Reading a minibinder interface on an Archaeoglobus ClpX-type ZB domain

The target is a ClpX-type ZB domain-containing protein from Archaeoglobus, possibly just one domain of it: MVKISEIDAKSMWDNTKQDLPAHQRILSEIVFSNAGSHKVCWICGNEKDIFLISSVMDNGKQMQAILCENCLMIQENTGLRVVESEKIE

The starting binder has 92 residues: PLSGLSHKEIMTTLQLIALAVSKKMKSEDQIPALAKEEVENFSPETRKKGRIVIKMILKLAIKRGYSEAEATEILRGIIKQQIELVNFLLNN

Co-folded model of the target and the binder:
Amino acid sequence: MVKISEIDAKSMWDNTKQDLPAHQRILSEIVFSNAGSHKVCWICGNEKDIFLISSVMDNGKQMQAILCENCLMIQENTGLRVVESEKIE
Amino acid sequence: PLSGLSHKEIMTTLQLIALAVSKKMKSEDQIPALAKEEVENFSPETRKKGRIVIKMILKLAIKRGYSEAEATEILRGIIKQQIELVNFLLNN
């Protein structure tokens, strides 16, 4: 398990958002605004059972994200190359 | 919040739109028009939420500097992702 502060989650988002497609950026911005937090699943806003995900893009660049278990499984099924996942406490 | 809806209400509404669209679409090109049309077929309270969610997505995209055409593509991408989520949940 890993501890992630709100500041860490915000920084992770700020560093990653430019690598995401526009629809994902817009959806995640809505999610964060309505949750009042970046320490949530970036896709659905779930606050519980969330994971810190490290993945590798096709160009070899690593990126990090926060996903709940369901969204992680969907992303892996649709081609996300997960290197490491760790539950956020 | 951007809309007065909770994040759960926003996500639930998106999933309902996605489900309705997935039942009728023949291609992904139809997604934006079908999303707007299917919202009008919801019960009155759900219809109000659907209009708010679609409007919020398009307005935020415009606020972020996207053209109207790009905002429509963003809406399509969001609904497509929700169709994938709903299909996953229904099959697992």
């Amino acid at each position: 398990m890993v501890k992630i502060s709100e500041i860490d989650a915000k920084s992770m988002w700020d560093n990653t958002k430019q690598d995401l497609p526009a629809h994902q950026r817009i959806l995640s911005e809505i999610v964060f605004s309505n949750a009042g937090s970046h320490k949530v699943c970036w896709i659905c806003g779930n606050e519980k059972d969330i994971f810190l995900i490290s993945s590798v893009m096709d160009n070899g660049k690593q990126m990090q994200a926060i996903l709940c278990e369901n969204c992680l499984m969907i992303q892996e099924n649709t081609g996300l190359r997960v290197v490491e996942s760790e539950k956020i406490e | 919040p951007l809309s007065g809806l909770s994040h759960k209400e926003i996500m639930t509404t998106l999933q309902l739109i996605a489900l309705a669209v997935s039942k009728k679409m023949k291609s992904e090109d139809q997604i934006p028009a079908l999303a707007k049309e299917e919202v009008e077929n919801f019960s009155p309270e759900t219809r109000k939420k659907g209009r708010i969610v679609i409007k919020m997505i398009l307005k935020l995209a415009i606020k972020r500097g996207y053209s109207e055409a790009e905002a429509t593509e963003i809406l399509r991408g969001i609904i497509k992702q929700q169709i994938e989520l709903v299909n996953f949940l229904l099959n697992n």

The site centres on the target's helical stretch A22–A35, along with loop residues I43–G45 and a second helical patch around M73 and I74. Binder helix 1 meets target I30, N34, C44 and G45, while helix 3 lies against I26, E29 and I30. Binder helix 4 runs from target A22, H23 and L27 to the second patch. Every structure and binding effect described here comes from computation, with no measurement behind it. Each variant is built on the best design so far, called the baseline, and compared with it.

1. I74→Y gives a far poorer predicted binder. The binder's I74, in helix 4, nestles against target A22, H23 and I26, whereas the tyrosine variant cannot be placed reliably on the target. A large aromatic ring probably does not fit the space that the compact isoleucine fills.

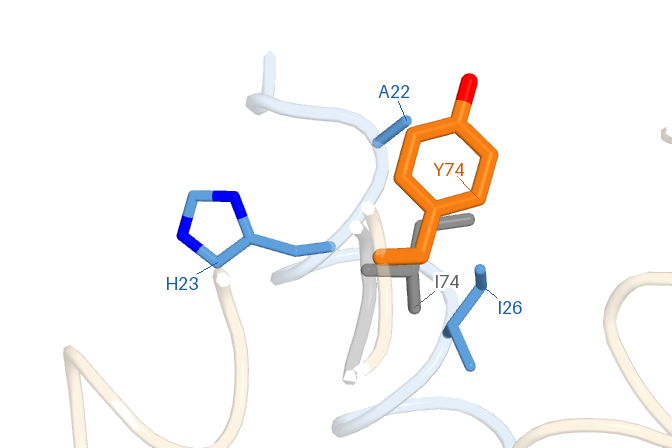
Binder I74→Y beside target A22, H23 and I26, with the old side chain gray, the new one orange and target residues blue. These views use one predicted model apiece and draw its polar contacts as dashes; some don't hold up in repeat predictions, and the text doesn't count them.

2. T12→D, in helix 1, leaves predicted binding about the same. Neither side chain makes a lasting contact with the target, which may be why the charge is tolerated. Binder L5 loses its backbone hydrogen bond to target N34, and binder I10 its contact with target I30, at no evident cost. T12 stays.

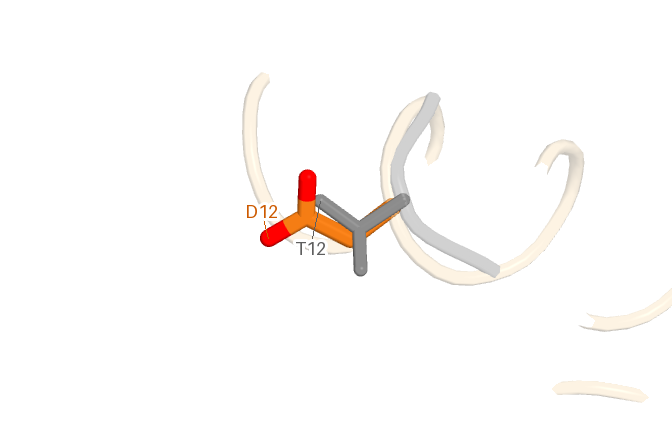
Binder T12→D, with no target residue near enough to draw.

3. L14→F together with I74→K is far inferior by the score. Binder L14, in helix 1, only grazes target L27, while binder I74 sits against A22, H23 and I26. The variant yields no dependable bound arrangement. Burying lysine's charge in a largely nonpolar spot could be costly, but the two substitutions cannot be judged separately.

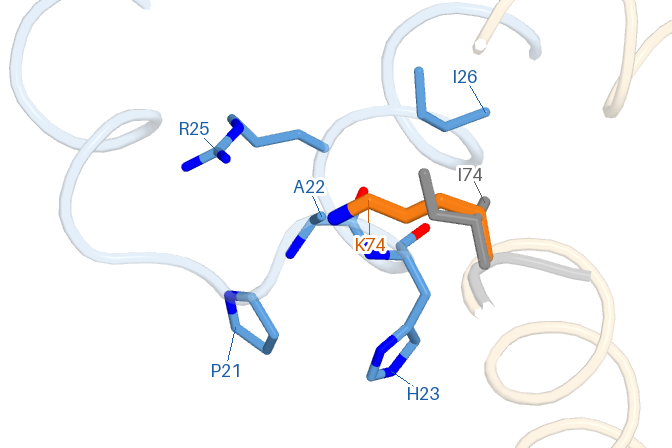
Binder I74→K, overlaid on the baseline's pose, with target P21, A22, H23, R25 and I26.

4. R64→Y, in helix 3, makes a poorer predicted binder. The arginine rests against target I26 and forms a salt bridge with target E29. Tyrosine touches both residues but has no positive charge to offer the glutamate, so the lost ion pair is the likely cause.

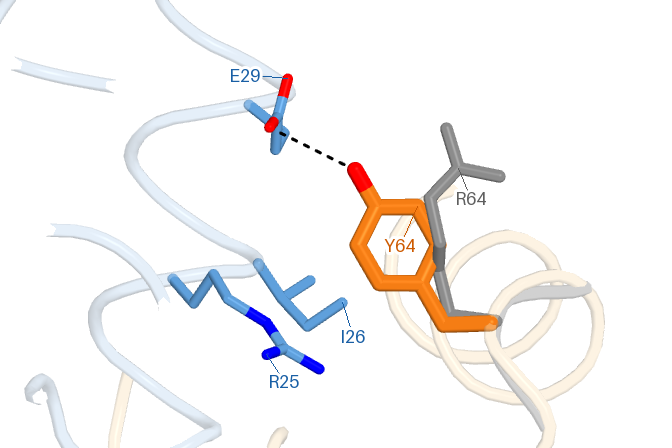
Binder R64→Y with target R25, I26 and E29.

5. With I78→Y and E84→Q, both in helix 4, the design is a much poorer predicted binder. Binder I78 normally contacts target H23 and L27, and binder E84 just brushes target T78. The variant's position on the target is uncertain. Crowding by the tyrosine is plausible, although the pairing leaves it unproven.

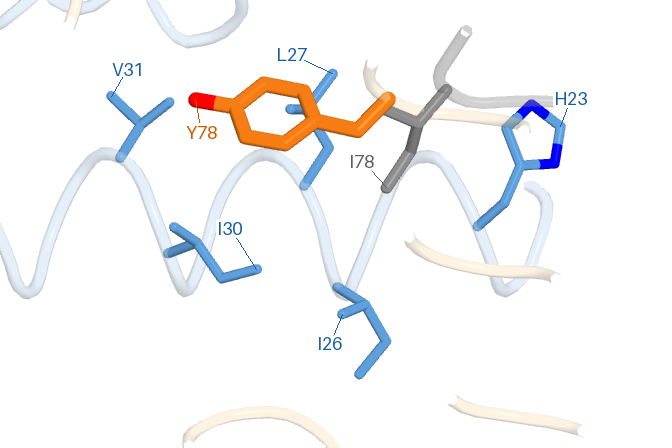
Binder I78→Y with target H23, I26, L27, I30 and V31.

6. Combining I74→L and I78→V is far inferior by the score. Binder L74 keeps target A22 and H23 but loses I26, while V78 retains H23 and L27. Binder R64 also loses target I26, and binder L2 and I10 lose target I30. These chemically mild substitutions seem, together, to loosen the hydrophobic packing along the target helix.

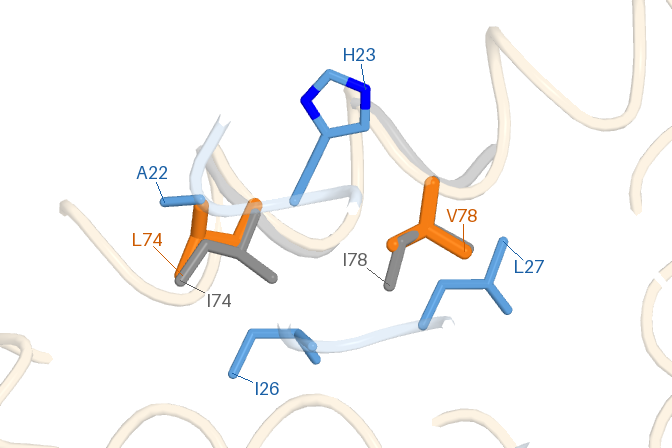
Binder I74→L and I78→V with target A22, H23, I26 and L27.

7. I74→L alone is a poorer predicted binder, though less severely so than the pair. Leucine again misses target I26. Binder I78 gains that contact and L89 reaches target N70, but binder L2 loses target I30 and L5 its hydrogen bond to N34. Leucine matches isoleucine in size and branches one carbon farther out, so shape appears to matter here.

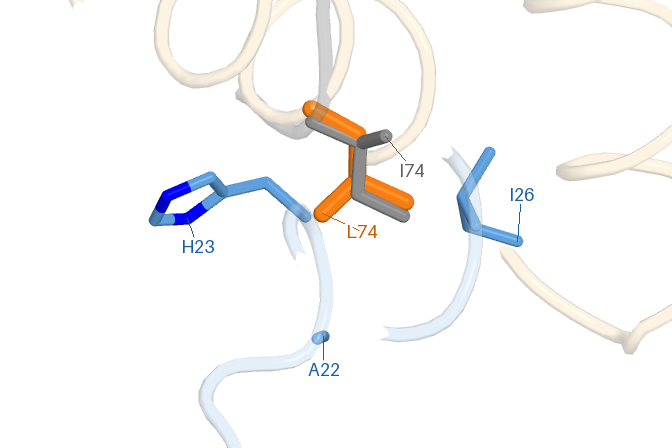
Binder I74→L with target A22, H23 and I26.

8. G77→K with F88→Y, both in helix 4, produces a better predicted binder. Glycine hardly reaches target H23, whereas lysine lays its long side chain against it. Binder Y88 keeps target M73 and I74 and adds N70. Elsewhere, binder H7 gains a hydrogen bond to target E47, and binder L89 contacts N70. Broader coverage may explain the gain, though this variant cannot apportion it. Both substitutions enter the baseline.

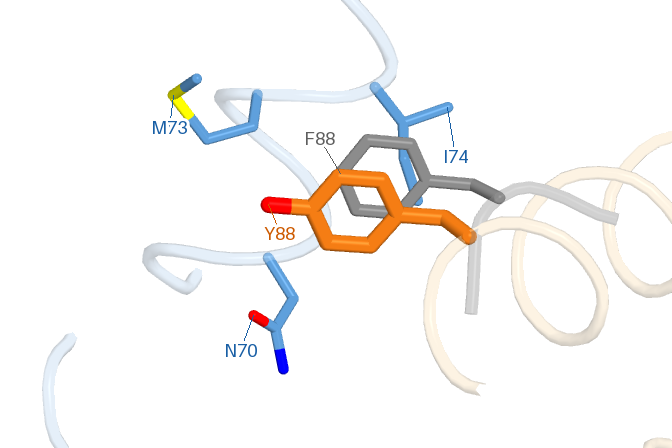
Binder F88→Y with target N70, M73 and I74.

9. I74→S is far inferior by the score. Of the binder isoleucine's target partners, serine keeps only H23, losing A22 and I26. Binder Y66 picks up target I26 as R64 lets it go. A small polar side chain presumably leaves this nonpolar surface poorly covered, so I74 remains.

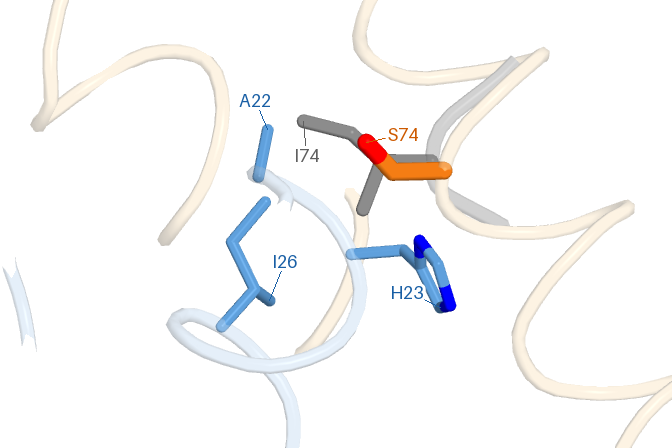
Binder I74→S with target A22, H23 and I26.

10. Q82→M, in helix 4, is superior by the score. Both side chains only skim target L27 and I43. The binder also loses contacts from H7 to target E47, M11 to L27 and Q81 to I43. Methionine may suit these nonpolar neighbours better than glutamine, but the contacts do not account for the improvement. M82 joins the baseline.

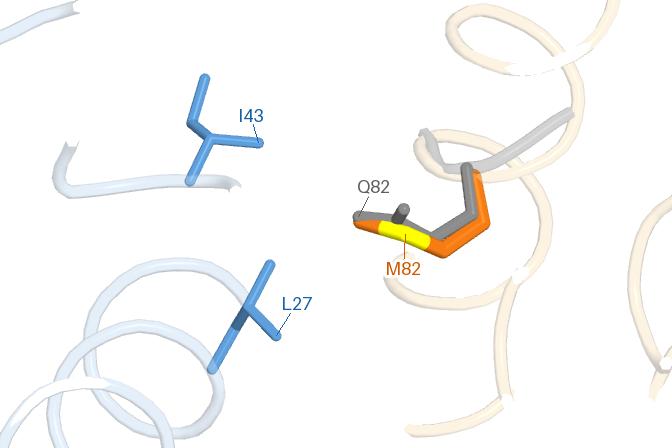
Binder Q82→M with target L27 and I43.

11. L16→E makes no real difference to the score. This helix 1 position has no persistent target contact with either residue, so the added charge probably has little to act on. The baseline keeps L16.

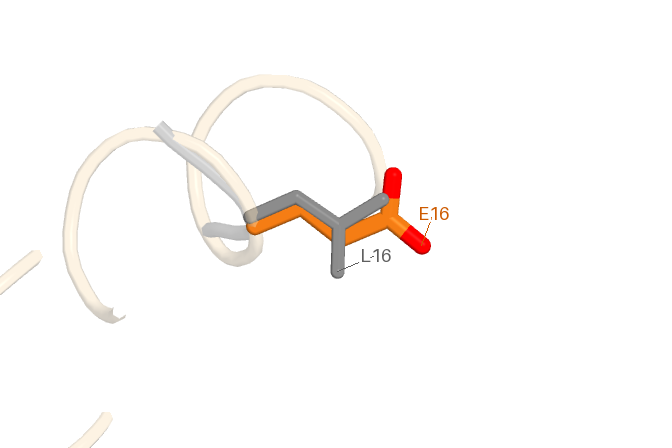
Binder L16→E, with no target residue close enough to show.

12. H7→L, in helix 1, gives a better predicted binder. Histidine contacts target N34, A35 and G45 and hydrogen-bonds to the G45 backbone. Leucine gives up that bond, keeps those neighbours and adds target V31. Binder Q81 regains target I43, while binder I57 loses I30. A nonpolar fit against V31 and A35 seems to be worth more than the hydrogen bond, and L7 is carried forward.

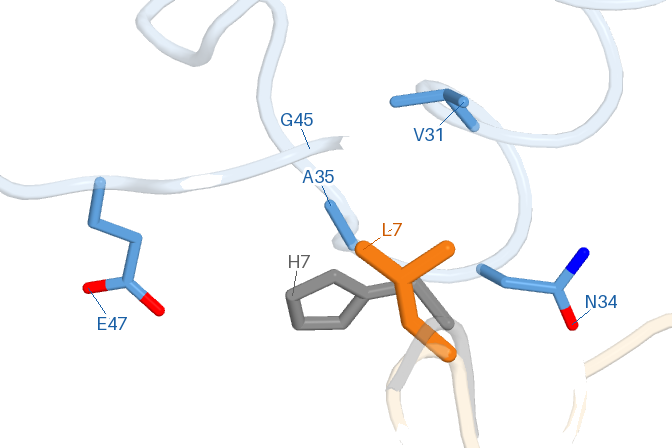
Binder H7→L with target V31, N34, A35, G45 and E47.

13. L7→F is inferior by the score. Phenylalanine holds target V31, N34 and G45 but trades A35 for C44, and binder I10 loses target I30. The larger, flat ring may nudge helix 1 out of place. Since leucine outperforms both histidine and phenylalanine, this spot appears to prefer an aliphatic shape.

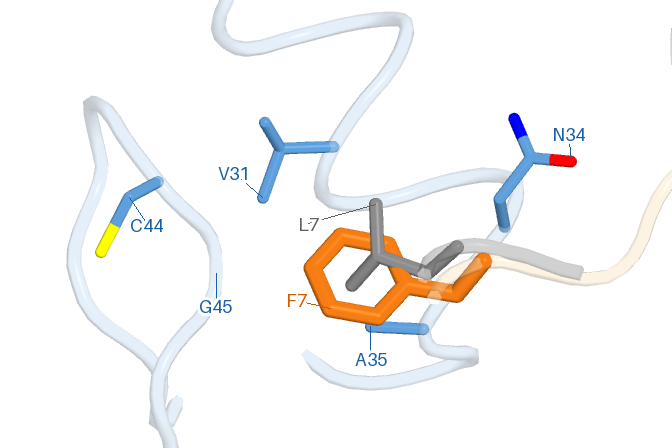
Binder L7→F with target V31, N34, A35, C44 and G45.

14. Y88→F is about as good a predicted binder as the baseline. Both rings contact target N70, M73 and I74, so the hydroxyl looks dispensable. This suggests that K77 contributes more to the gain in variant 8, although it is never tested alone. Y88 is retained.

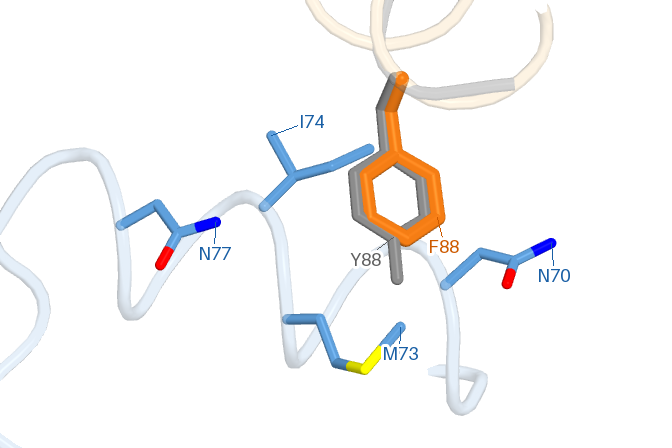
Binder Y88→F with target N70, M73, I74 and N77.

15. L89→E, in helix 4, is level with the baseline by the score. Either residue makes only glancing contact with target N70, consistent with a rim position that accepts nonpolar or charged side chains. L89 stays.

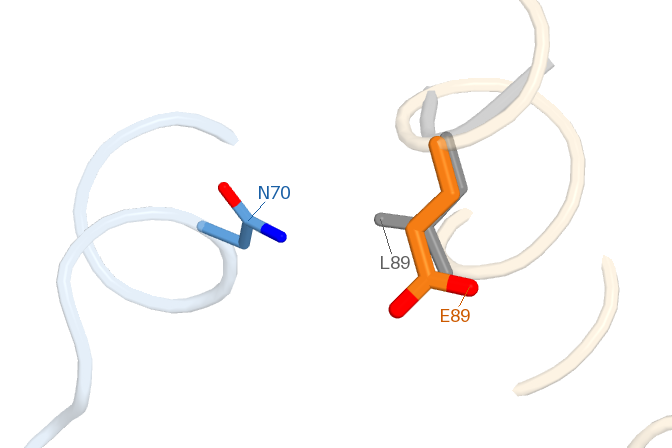
Binder L89→E with target N70.

16. I78→V leaves predicted binding essentially unchanged. The shorter valine loses target I26 but keeps H23 and L27. Its tolerance here, compared with variant 6, may depend on binder I74 still covering I26, though the baselines also differ. I78 is kept.

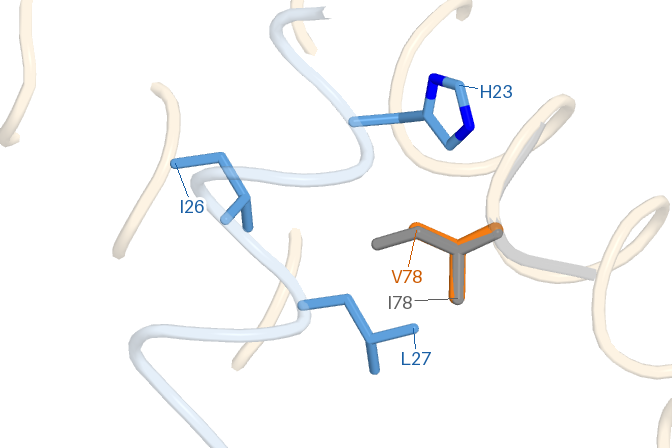
Binder I78→V with target H23, I26 and L27.

The best design overall is variant 12, which carries H7→L, G77→K, Q82→M and F88→Y. It is a far better predicted binder than the start, with a confidently modelled interface: PLSGLSLKEIMTTLQLIALAVSKKMKSEDQIPALAKEEVENFSPETRKKGRIVIKMILKLAIKRGYSEAEATEILRKIIKQMIELVNYLLNN

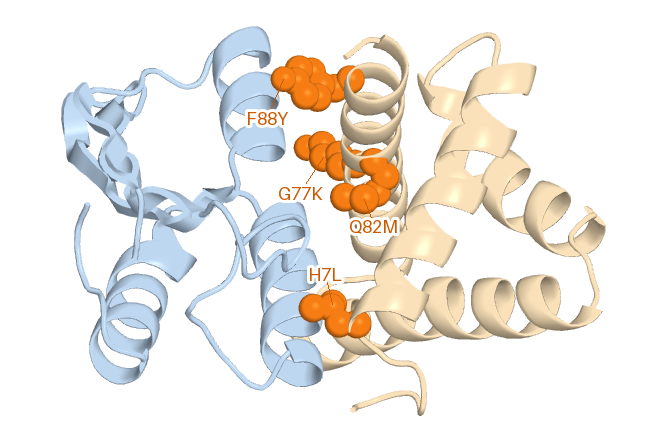
The final complex, with the target pale blue, the binder pale orange and side chains that differ from the start as orange spheres.

For this target, the predictions favor closely fitted aliphatic side chains along the A22–A35 helix. Binder position 74 appears especially demanding: isoleucine covers target A22, H23 and I26, and larger, smaller and differently branched replacements all fare worse. Binder position 78 takes isoleucine or, alongside I74, valine against target H23 and L27. Position 7 does best with leucine beside target V31 and A35. Binder I10, M56 and L60 cover target I30, though they are not varied here.

Around this core, the predictions favor arginine at binder position 64 to pair with target E29, methionine at 82, and an aromatic ring at 88 over target M73 and I74. Lysine at binder 77, against target H23, is probably helpful. Binder Y66 and Q81 supply hydrogen bonds to target R25 and Q24, whose importance is untested. Binder positions 12, 16 and 89 each accept an acidic residue without benefit. The changes to avoid are replacing binder I74, removing the salt bridge at 64, and putting an aromatic ring at 7 or, less certainly, at 78.